Interviewer: What is the target, and where is its site?

Designer: It is an Rrf2 family transcriptional regulator from Candidatus Nealsonbacteria, possibly just one domain. The site is mostly helices and loops. Structures and binding outcomes here are computed predictions, with no experimental measurements behind them.

Interviewer: The target reads: MRISKKTQYGLRAMIHIAKNGKKSLKEIAKAENISVDFLEKILKDLQSNGLLVSKKGSSGGYSLARKPEKIYAGEIVETLEGIVPVECEGCQMARICSSKNIWDDVKDSLQETLYSKTLKDLIK

The starting antibody Fv, numbered sequentially along each chain, reads: VH: EVQLVESGGGVVQPGGSLRLSCAASGFKLRRYKMHWVRQAPGKGLEWVSVIRPVVGETYYADSVKGRFSISRDDSKNSLYLQMNSLRTEDTALYYCAKALSWLLGGVPGGRHAMGVWGQGTTVTVSS VL: QSVLTQPPSASGTPGQRVTISCSGSSSNIGNYNVNWYQQLPGTAPKLLIYSNNNRPSGVPDRFSGSKSGTSASLAISGLQSEDEADYYCAALDDSYNRVFGGGTKLTVL

Folding the sequences together gives this model.
Amino acid sequence: MRISKKTQYGLRAMIHIAKNGKKSLKEIAKAENISVDFLEKILKDLQSNGLLVSKKGSSGGYSLARKPEKIYAGEIVETLEGIVPVECEGCQMARICSSKNIWDDVKDSLQETLYSKTLKDLIK
Amino acid sequence: EVQLVESGGGVVQPGGSLRLSCAASGFKLRRYKMHWVRQAPGKGLEWVSVIRPVVGETYYADSVKGRFSISRDDSKNSLYLQMNSLRTEDTALYYCAKALSWLLGGVPGGRHAMGVWGQGTTVTVSS
Amino acid sequence: QSVLTQPPSASGTPGQRVTISCSGSSSNIGNYNVNWYQQLPGTAPKLLIYSNNNRPSGVPDRFSGSKSGTSASLAISGLQSEDEADYYCAALDDSYNRVFGGGTKLTVL
Repeated sequence: MRISKKTQYGLRAMIHIAKNGKKSLKEIAKAENISVDFLEKILKDLQSNGLLVSKKGSSGGYSLARKPEKIYAGEIVETLEGIVPVECEGCQMARICSSKNIWDDVKDSLQETLYSKTLKDLIK
Repeated sequence: EVQLVESGGGVVQPGGSLRLSCAASGFKLRRYKMHWVRQAPGKGLEWVSVIRPVVGETYYADSVKGRFSISRDDSKNSLYLQMNSLRTEDTALYYCAKALSWLLGGVPGGRHAMGVWGQGTTVTVSS
Repeated sequence: QSVLTQPPSASGTPGQRVTISCSGSSSNIGNYNVNWYQQLPGTAPKLLIYSNNNRPSGVPDRFSGSKSGTSASLAISGLQSEDEADYYCAALDDSYNRVFGGGTKLTVL
């Protein structure tokens, strides 16, 4: 099971903003050692999905759309992760697959864990 | 098969109360954002409320805040809408709806979309 | 009174391309993704487009969505009689509310 670099960097960026408040793209990129171009795409996705608010101009930057205790880790992962981490891939009979219950239970545990942690829990 | 079935609608006088239910099958309700959306006769869709997965934090439209309460019972896999201090403008067909998640095929950014809807239950508030 | 503005009606003949607009502001469409719902007469809404331009499984590719600035658009190519329905745009806003357009009644002539 593997989480993408996009998701890892996005989670780090969100934690950074939660700790430090509003920050520009360049400030976050430098602090987290992420290329400006890649981080820009990540922050845009987070903003367009309601997790960040952007403000333009010399005093601009990215800030959290809600308080850290109102943003779950699961929301960040679901926004950025394009591939389901656990899926019966290549199984043409997945609808009648006898092992489907085990993988459904794994998916449930993953979602339970991700939605039990907020950004506030992650910055402590 | 994923299904949502609303019940509990009826006719009630202004100031009255009603509790709507939404029975879910084919998925665990607690894993998804669940919504109530209403539609007054001949009118468009109006969002009413949402309950977030796992922790169950709730949010309400301004028009119902303080009067309506969304909840869920994980053991019964059911969503509820308690409606108090009902007004004639609350007359509508009430839908429950399930939001998308990445577990529905790995689609990023879909978390605010309402992918599965019930058929609704009618609430009429009249004197 | 809808936060998102849609034309109240649209029409076309079978085979035509029809576009339905949705206008908002920076506090909704400008910052957040747009979803589209189809409501056939007497039925519940159905998700048609999510995250601006994505189709759920089972939605024909003749339905497409786009977003530019504070506006979004639903396009229906190869119009069919069964496309006669109400169409709603929706988005999140800065207050964590879900806002809908007023709906567009599409008539297939």

What happens with light Y32H/Y96Q?

Designer: These tyrosines, in CDR-L1 and CDR-L3, have no assignable contacts because the starting pose is uncertain. The mutant is a better predicted binder and becomes the working design. H32 hydrogen-bonds to the target's Q47 backbone, and Q96 to the target's R66 and G50 backbone. These bonds may settle the pose, though neither replacement is tested alone.

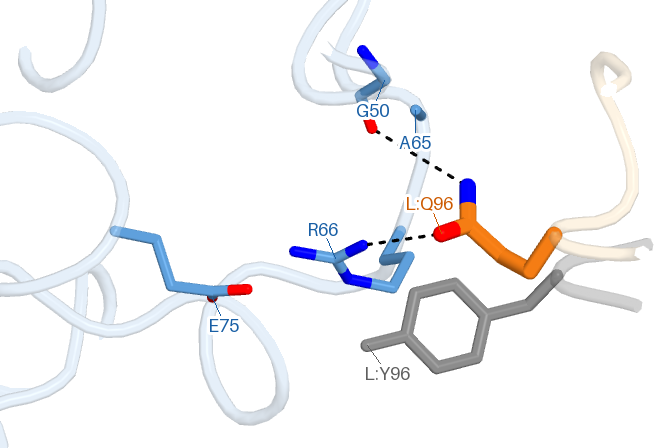
Light Y96Q near target G50, R66 and E75, with the old side chain gray, the new one orange and target residues blue. Here and below, any dashes link polar atoms that lie close in one sampled model; a bond that most other predictions lack is treated as absent in the text.

Interviewer: What about light H32G/N33Y?

Designer: H32 holds that Q47 bond, and N33 pairs backbones with target S48. This is a far poorer predicted binder, with no reliable placement. Removing histidine's ring or adding bulk beside it could unsettle CDR-L1.

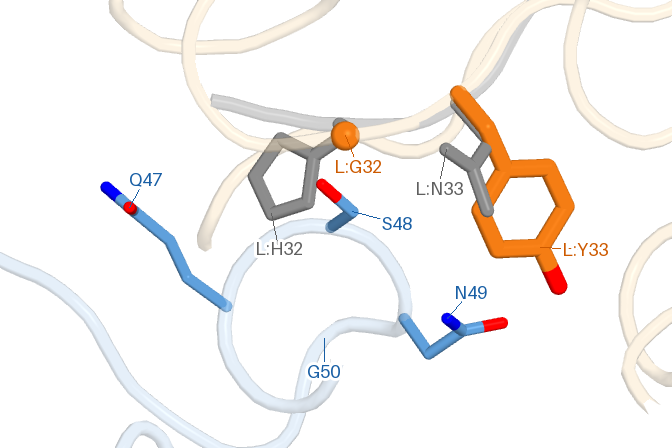
Light H32G/N33Y laid onto the earlier pose, near target Q47, S48 and N49.

Interviewer: And heavy V54L with light N33H?

Designer: V54, in CDR-H2, rests against target Q111 and Y115, while N33 bonds to S48. The mutant is a comparable predicted binder, so the working design stays. L54 keeps only Y115, and H33 touches S48 and hydrogen-bonds to target N49. Heavy P53 loses Y115 and heavy R111 loses target T79, so gains and losses may cancel.

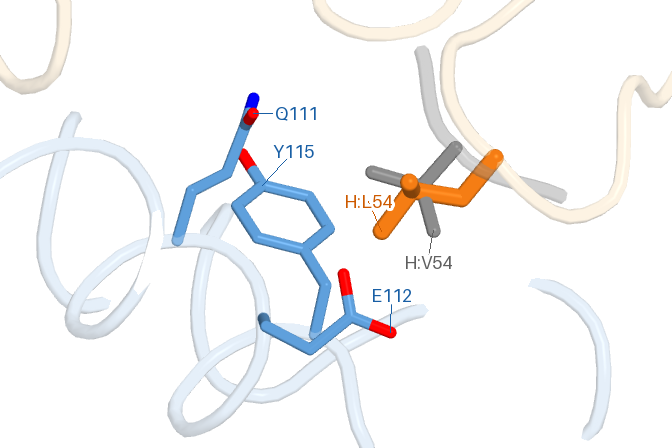
Heavy V54L beside target Q111, E112 and Y115.

Interviewer: How does heavy P108F with light D94E fare?

Designer: P108, in CDR-H3, lies against target G82, and D94, in CDR-L3, against target V53. The pair gives a poorer predicted binder whose pose is uncertain. Both side chains grow, and losing proline may loosen the loop, but the cause is unresolved.

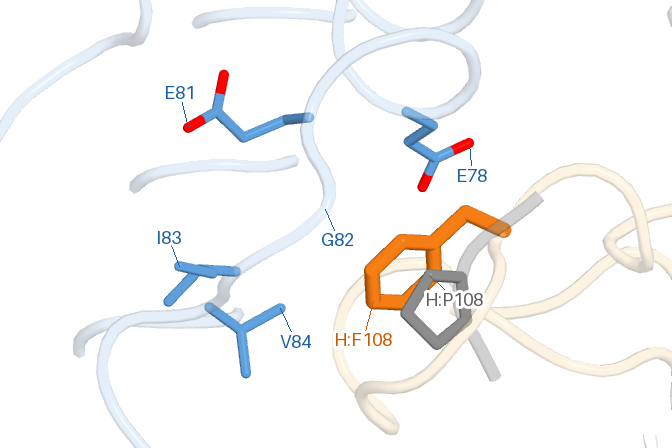
Heavy P108F near target E81, G82 and I83.

Interviewer: Take heavy V55T/R111L.

Designer: V55 contacts target Y72. R111, in CDR-H3, touches target E78 and hydrogen-bonds to T79 and the N49 backbone. We get a similar predicted binder and keep neither replacement. T55 reaches Y72 and Y115, while L111 retains only E78. Heavy W102 loses target E81 and P85, but heavy R31 gains a salt bridge to target D104, perhaps compensating.

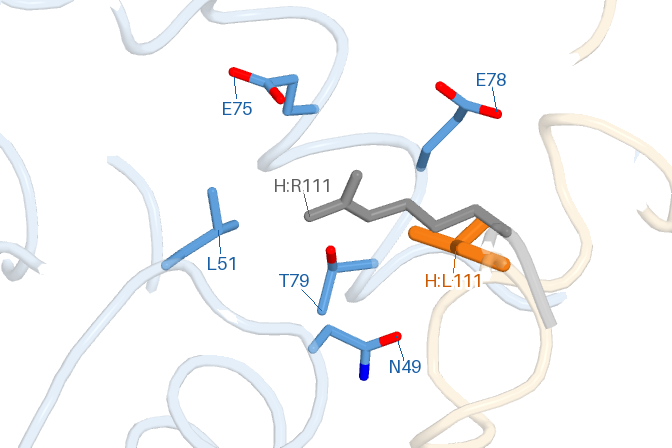
Heavy R111L near target N49, E78 and T79.

Interviewer: What of light N31L/L92V?

Designer: N31 hydrogen-bonds to target Q47 and pairs backbones with S48, while L92 only grazes N49 and G50. The result is a far poorer predicted binder that cannot be placed reliably. Leucine's side chain cannot hydrogen-bond as asparagine's does, a plausible cause, although shortening L92 may contribute.

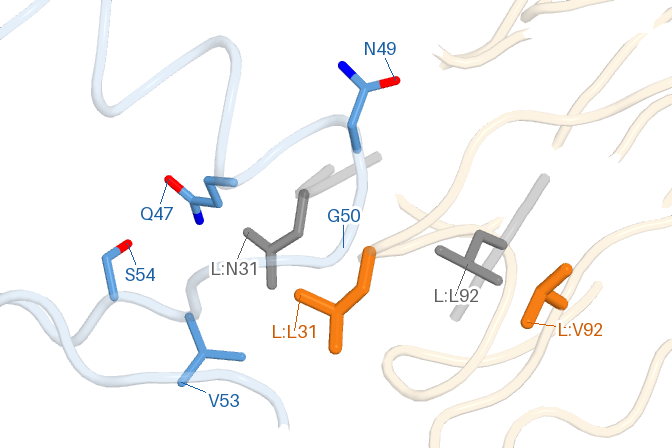
Light N31L/L92V near target Q47, N49 and G50.

Interviewer: And heavy K33R/R52I?

Designer: K33, in CDR-H1, has no lasting contact. R52 forms a salt bridge with target E75 but sits near the like-charged target R66. This mutant is a far better predicted binder and becomes the working design. R33 takes over E75, and I52 lies against Y72. Heavy R31 and E57 gain hydrogen bonds to target Q111 and Y72, respectively. Together, the replacements seem to preserve the salt bridge while relieving repulsion.

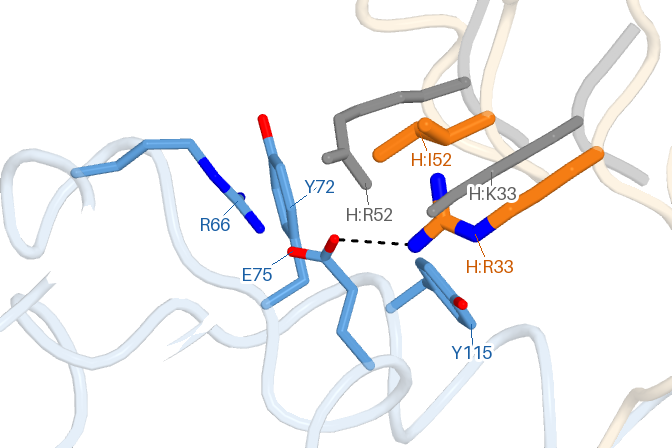
Heavy K33R/R52I near target R66, Y72 and E75.

Interviewer: What does heavy P53N/G109M do?

Designer: P53 leans on target Y115, and G109, in CDR-H3, brushes N49, E78 and T79. It is a poorer predicted binder. N53 hydrogen-bonds to E78 and Y115, and M109 reaches target D45. However, heavy R31 trades target D108, Q111 and E112 for D104. Replacing proline or glycine may shift the loops at a cost the new bonds cannot repay.

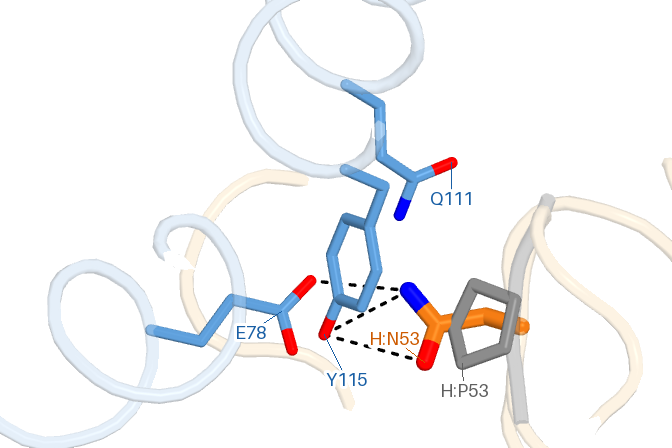
Heavy P53N near target E78, Q111 and Y115.

Interviewer: How about heavy L104D with light Q96Y?

Designer: L104 skims target V84 and K107, and Q96 bonds to G50 and R66. The combination is a better predicted binder and is carried forward. D104 has no persistent partner, the restored Y96 rests against R66, and heavy W102 gains target L114. The contacts don't clearly explain the gain, but Q96's hydrogen bonds appear dispensable here.

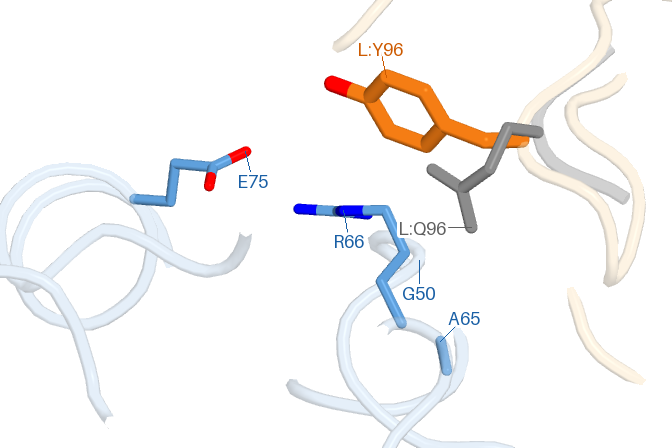
Light Q96Y near target G50, R66 and E75.

Interviewer: And heavy R30P/I52Y?

Designer: R30 forms a salt bridge with target E112, and I52 now contacts Y115. The mutant is about as good a predicted binder, leaving the working design unchanged. P30 has no regular contact, while Y52 touches Y72 and hydrogen-bonds to E75. Heavy R111 also pairs with E75 but approaches R66. The new bonds may offset the lost bridge.

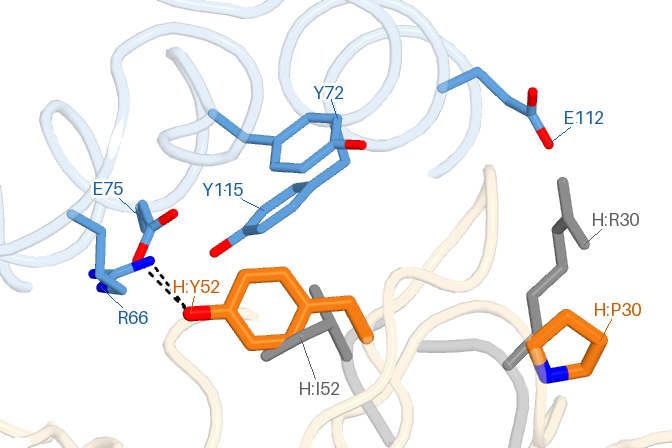
Heavy R30P/I52Y near target Y72, E75, E112 and Y115.

Interviewer: What follows from heavy R31Y/V107S?

Designer: R31 bridges to target D108 and E112, and its backbone bonds to Q111. V107 lightly touches target G82 and I83. This is a comparable predicted binder and is not kept. Y31 contacts all three of arginine's partners, keeping the backbone bond and hydrogen-bonding to E112, while S107 grazes G82. A large polar ring can apparently stand in for the charge.

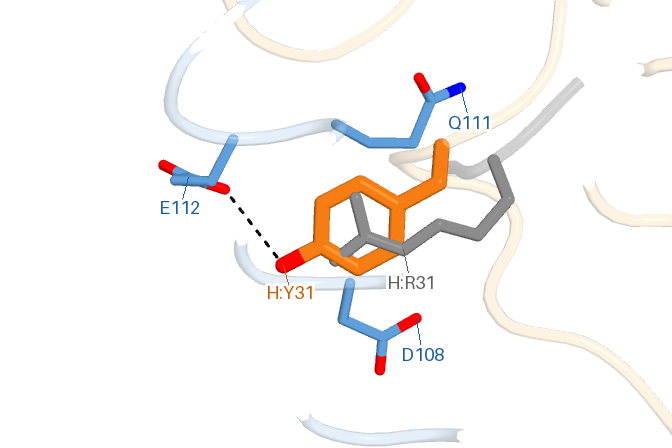
Heavy R31Y beside target D108, Q111 and E112.

Interviewer: Consider heavy R30H/G109V.

Designer: R30 has its E112 bridge, and G109 brushes target E78, T79 and G82. A poorer predicted binder results. H30 only just reaches E112, and V109 only just reaches E78, though light Y96 gains a bond to E75. The proline mutant tolerated losing that bridge, so I suspect the glycine replacement, without proof.

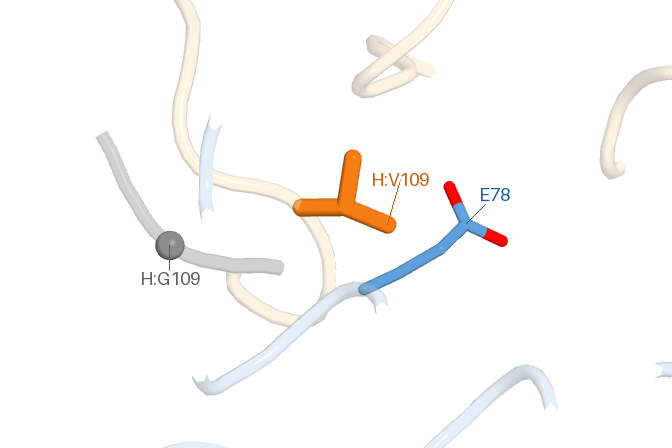
Heavy G109V near target E78, with the old binder laid onto the new pose.

Interviewer: And heavy L103M/G110V?

Designer: In CDR-H3, L103 contacts target V84 and Q111, while G110 skims N49, E78 and T79. The mutant is a similar predicted binder, so neither replacement stays. M103 keeps Q111 and exchanges V84 for target K107, and V110 pairs backbones with E78. There seems to be room for both, without a net benefit.

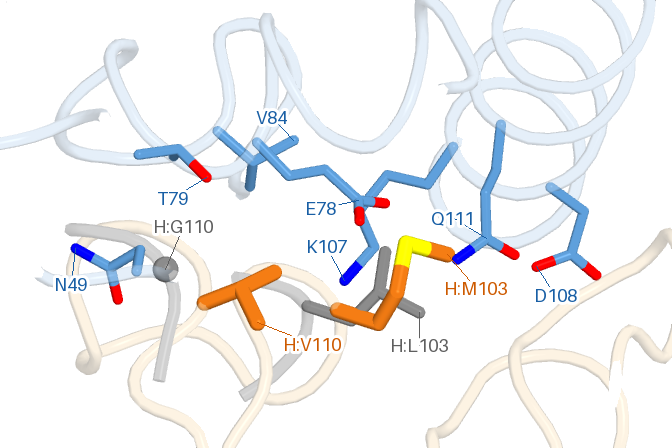
Heavy L103M/G110V near target E78, V84, K107 and Q111.

Interviewer: What about heavy P53A/G109F?

Designer: P53 sits against Y115, and G109 lies lightly along E78, T79 and G82. This one is a poorer predicted binder. A53 keeps Y115, while F109 makes only glancing contacts with target K6, N49, T79 and G82. Every mutant replacing G109 has fared worse, suggesting the loop needs glycine's flexibility or small size, though each carries a second replacement.

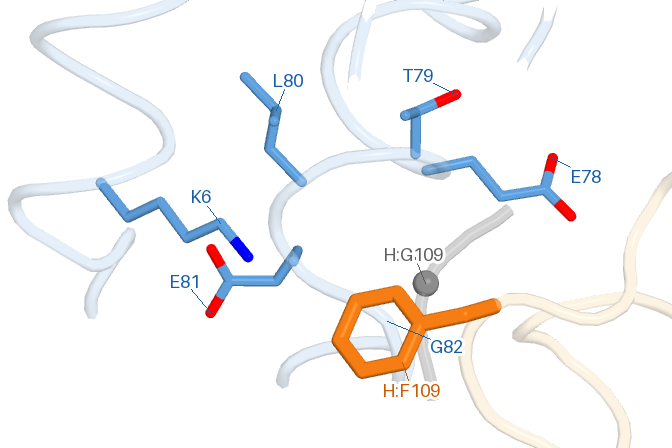
Heavy G109F near target K6, T79 and G82.

Interviewer: And heavy V107N with light Y96W?

Designer: V107 grazes G82 and I83, and Y96 rests on R66. It is an essentially equivalent predicted binder and is not adopted. N107 stays peripheral, W96 touches both R66 and G50, and heavy R111 gains contact with N49. Either aromatic ring seems to suit the target's arginine.

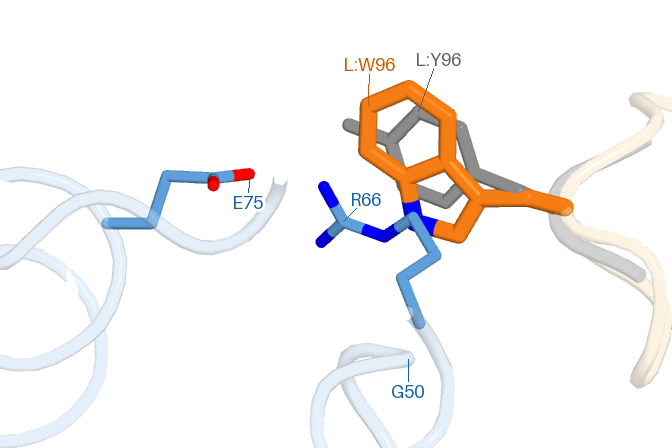
Light Y96W near target G50, R66 and E75.

Interviewer: Which design is best overall?

Designer: The one with heavy K33R/R52I/L104D and light Y32H. It is a far better predicted binder than the start, with a confidently modelled interface.

Its sequence is: VH: EVQLVESGGGVVQPGGSLRLSCAASGFKLRRYRMHWVRQAPGKGLEWVSVIIPVVGETYYADSVKGRFSISRDDSKNSLYLQMNSLRTEDTALYYCAKALSWLDGGVPGGRHAMGVWGQGTTVTVSS VL: QSVLTQPPSASGTPGQRVTISCSGSSSNIGNHNVNWYQQLPGTAPKLLIYSNNNRPSGVPDRFSGSKSGTSASLAISGLQSEDEADYYCAALDDSYNRVFGGGTKLTVL

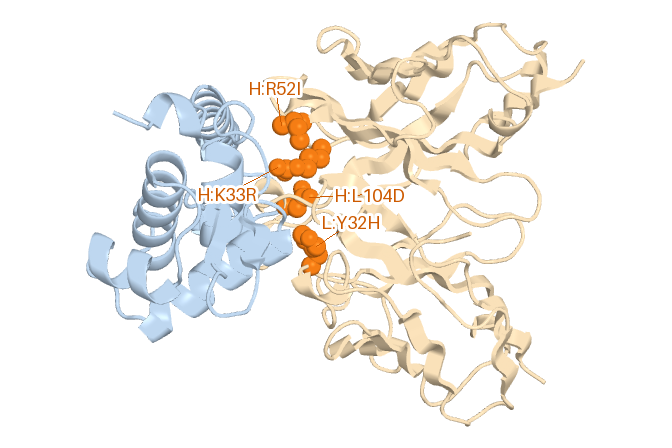
The final complex, with the target pale blue, the binder pale orange and side chains differing from the start as orange spheres.

Interviewer: What does this target want from a binder?

Designer: The predictions favor positive charges facing its acidic residues: heavy R33 at E75 and E78, and heavy K28, R30 and R31 at D108 and E112, although R30 and R31 each appear replaceable. They favor nonpolar side chains at heavy 52 to 55 against Y72 and Y115, with some polar alternatives tolerated, and heavy E57 opposite target K70.

Heavy W102, never varied, spreads its ring across target V77, E78, E81, I83 to P85 and L114, with heavy L103 alongside. Light N31 and H32 supply hydrogen bonds to target Q47, heavy H112 bonds to the N49 backbone, and an aromatic at light 96 suits R66.

With the caution that all replacements came in pairs, the predictions argue against positive charge at heavy 52 near R66, stripping the polar side chains from light 31 and 32, and replacing heavy P53, P108 or G109.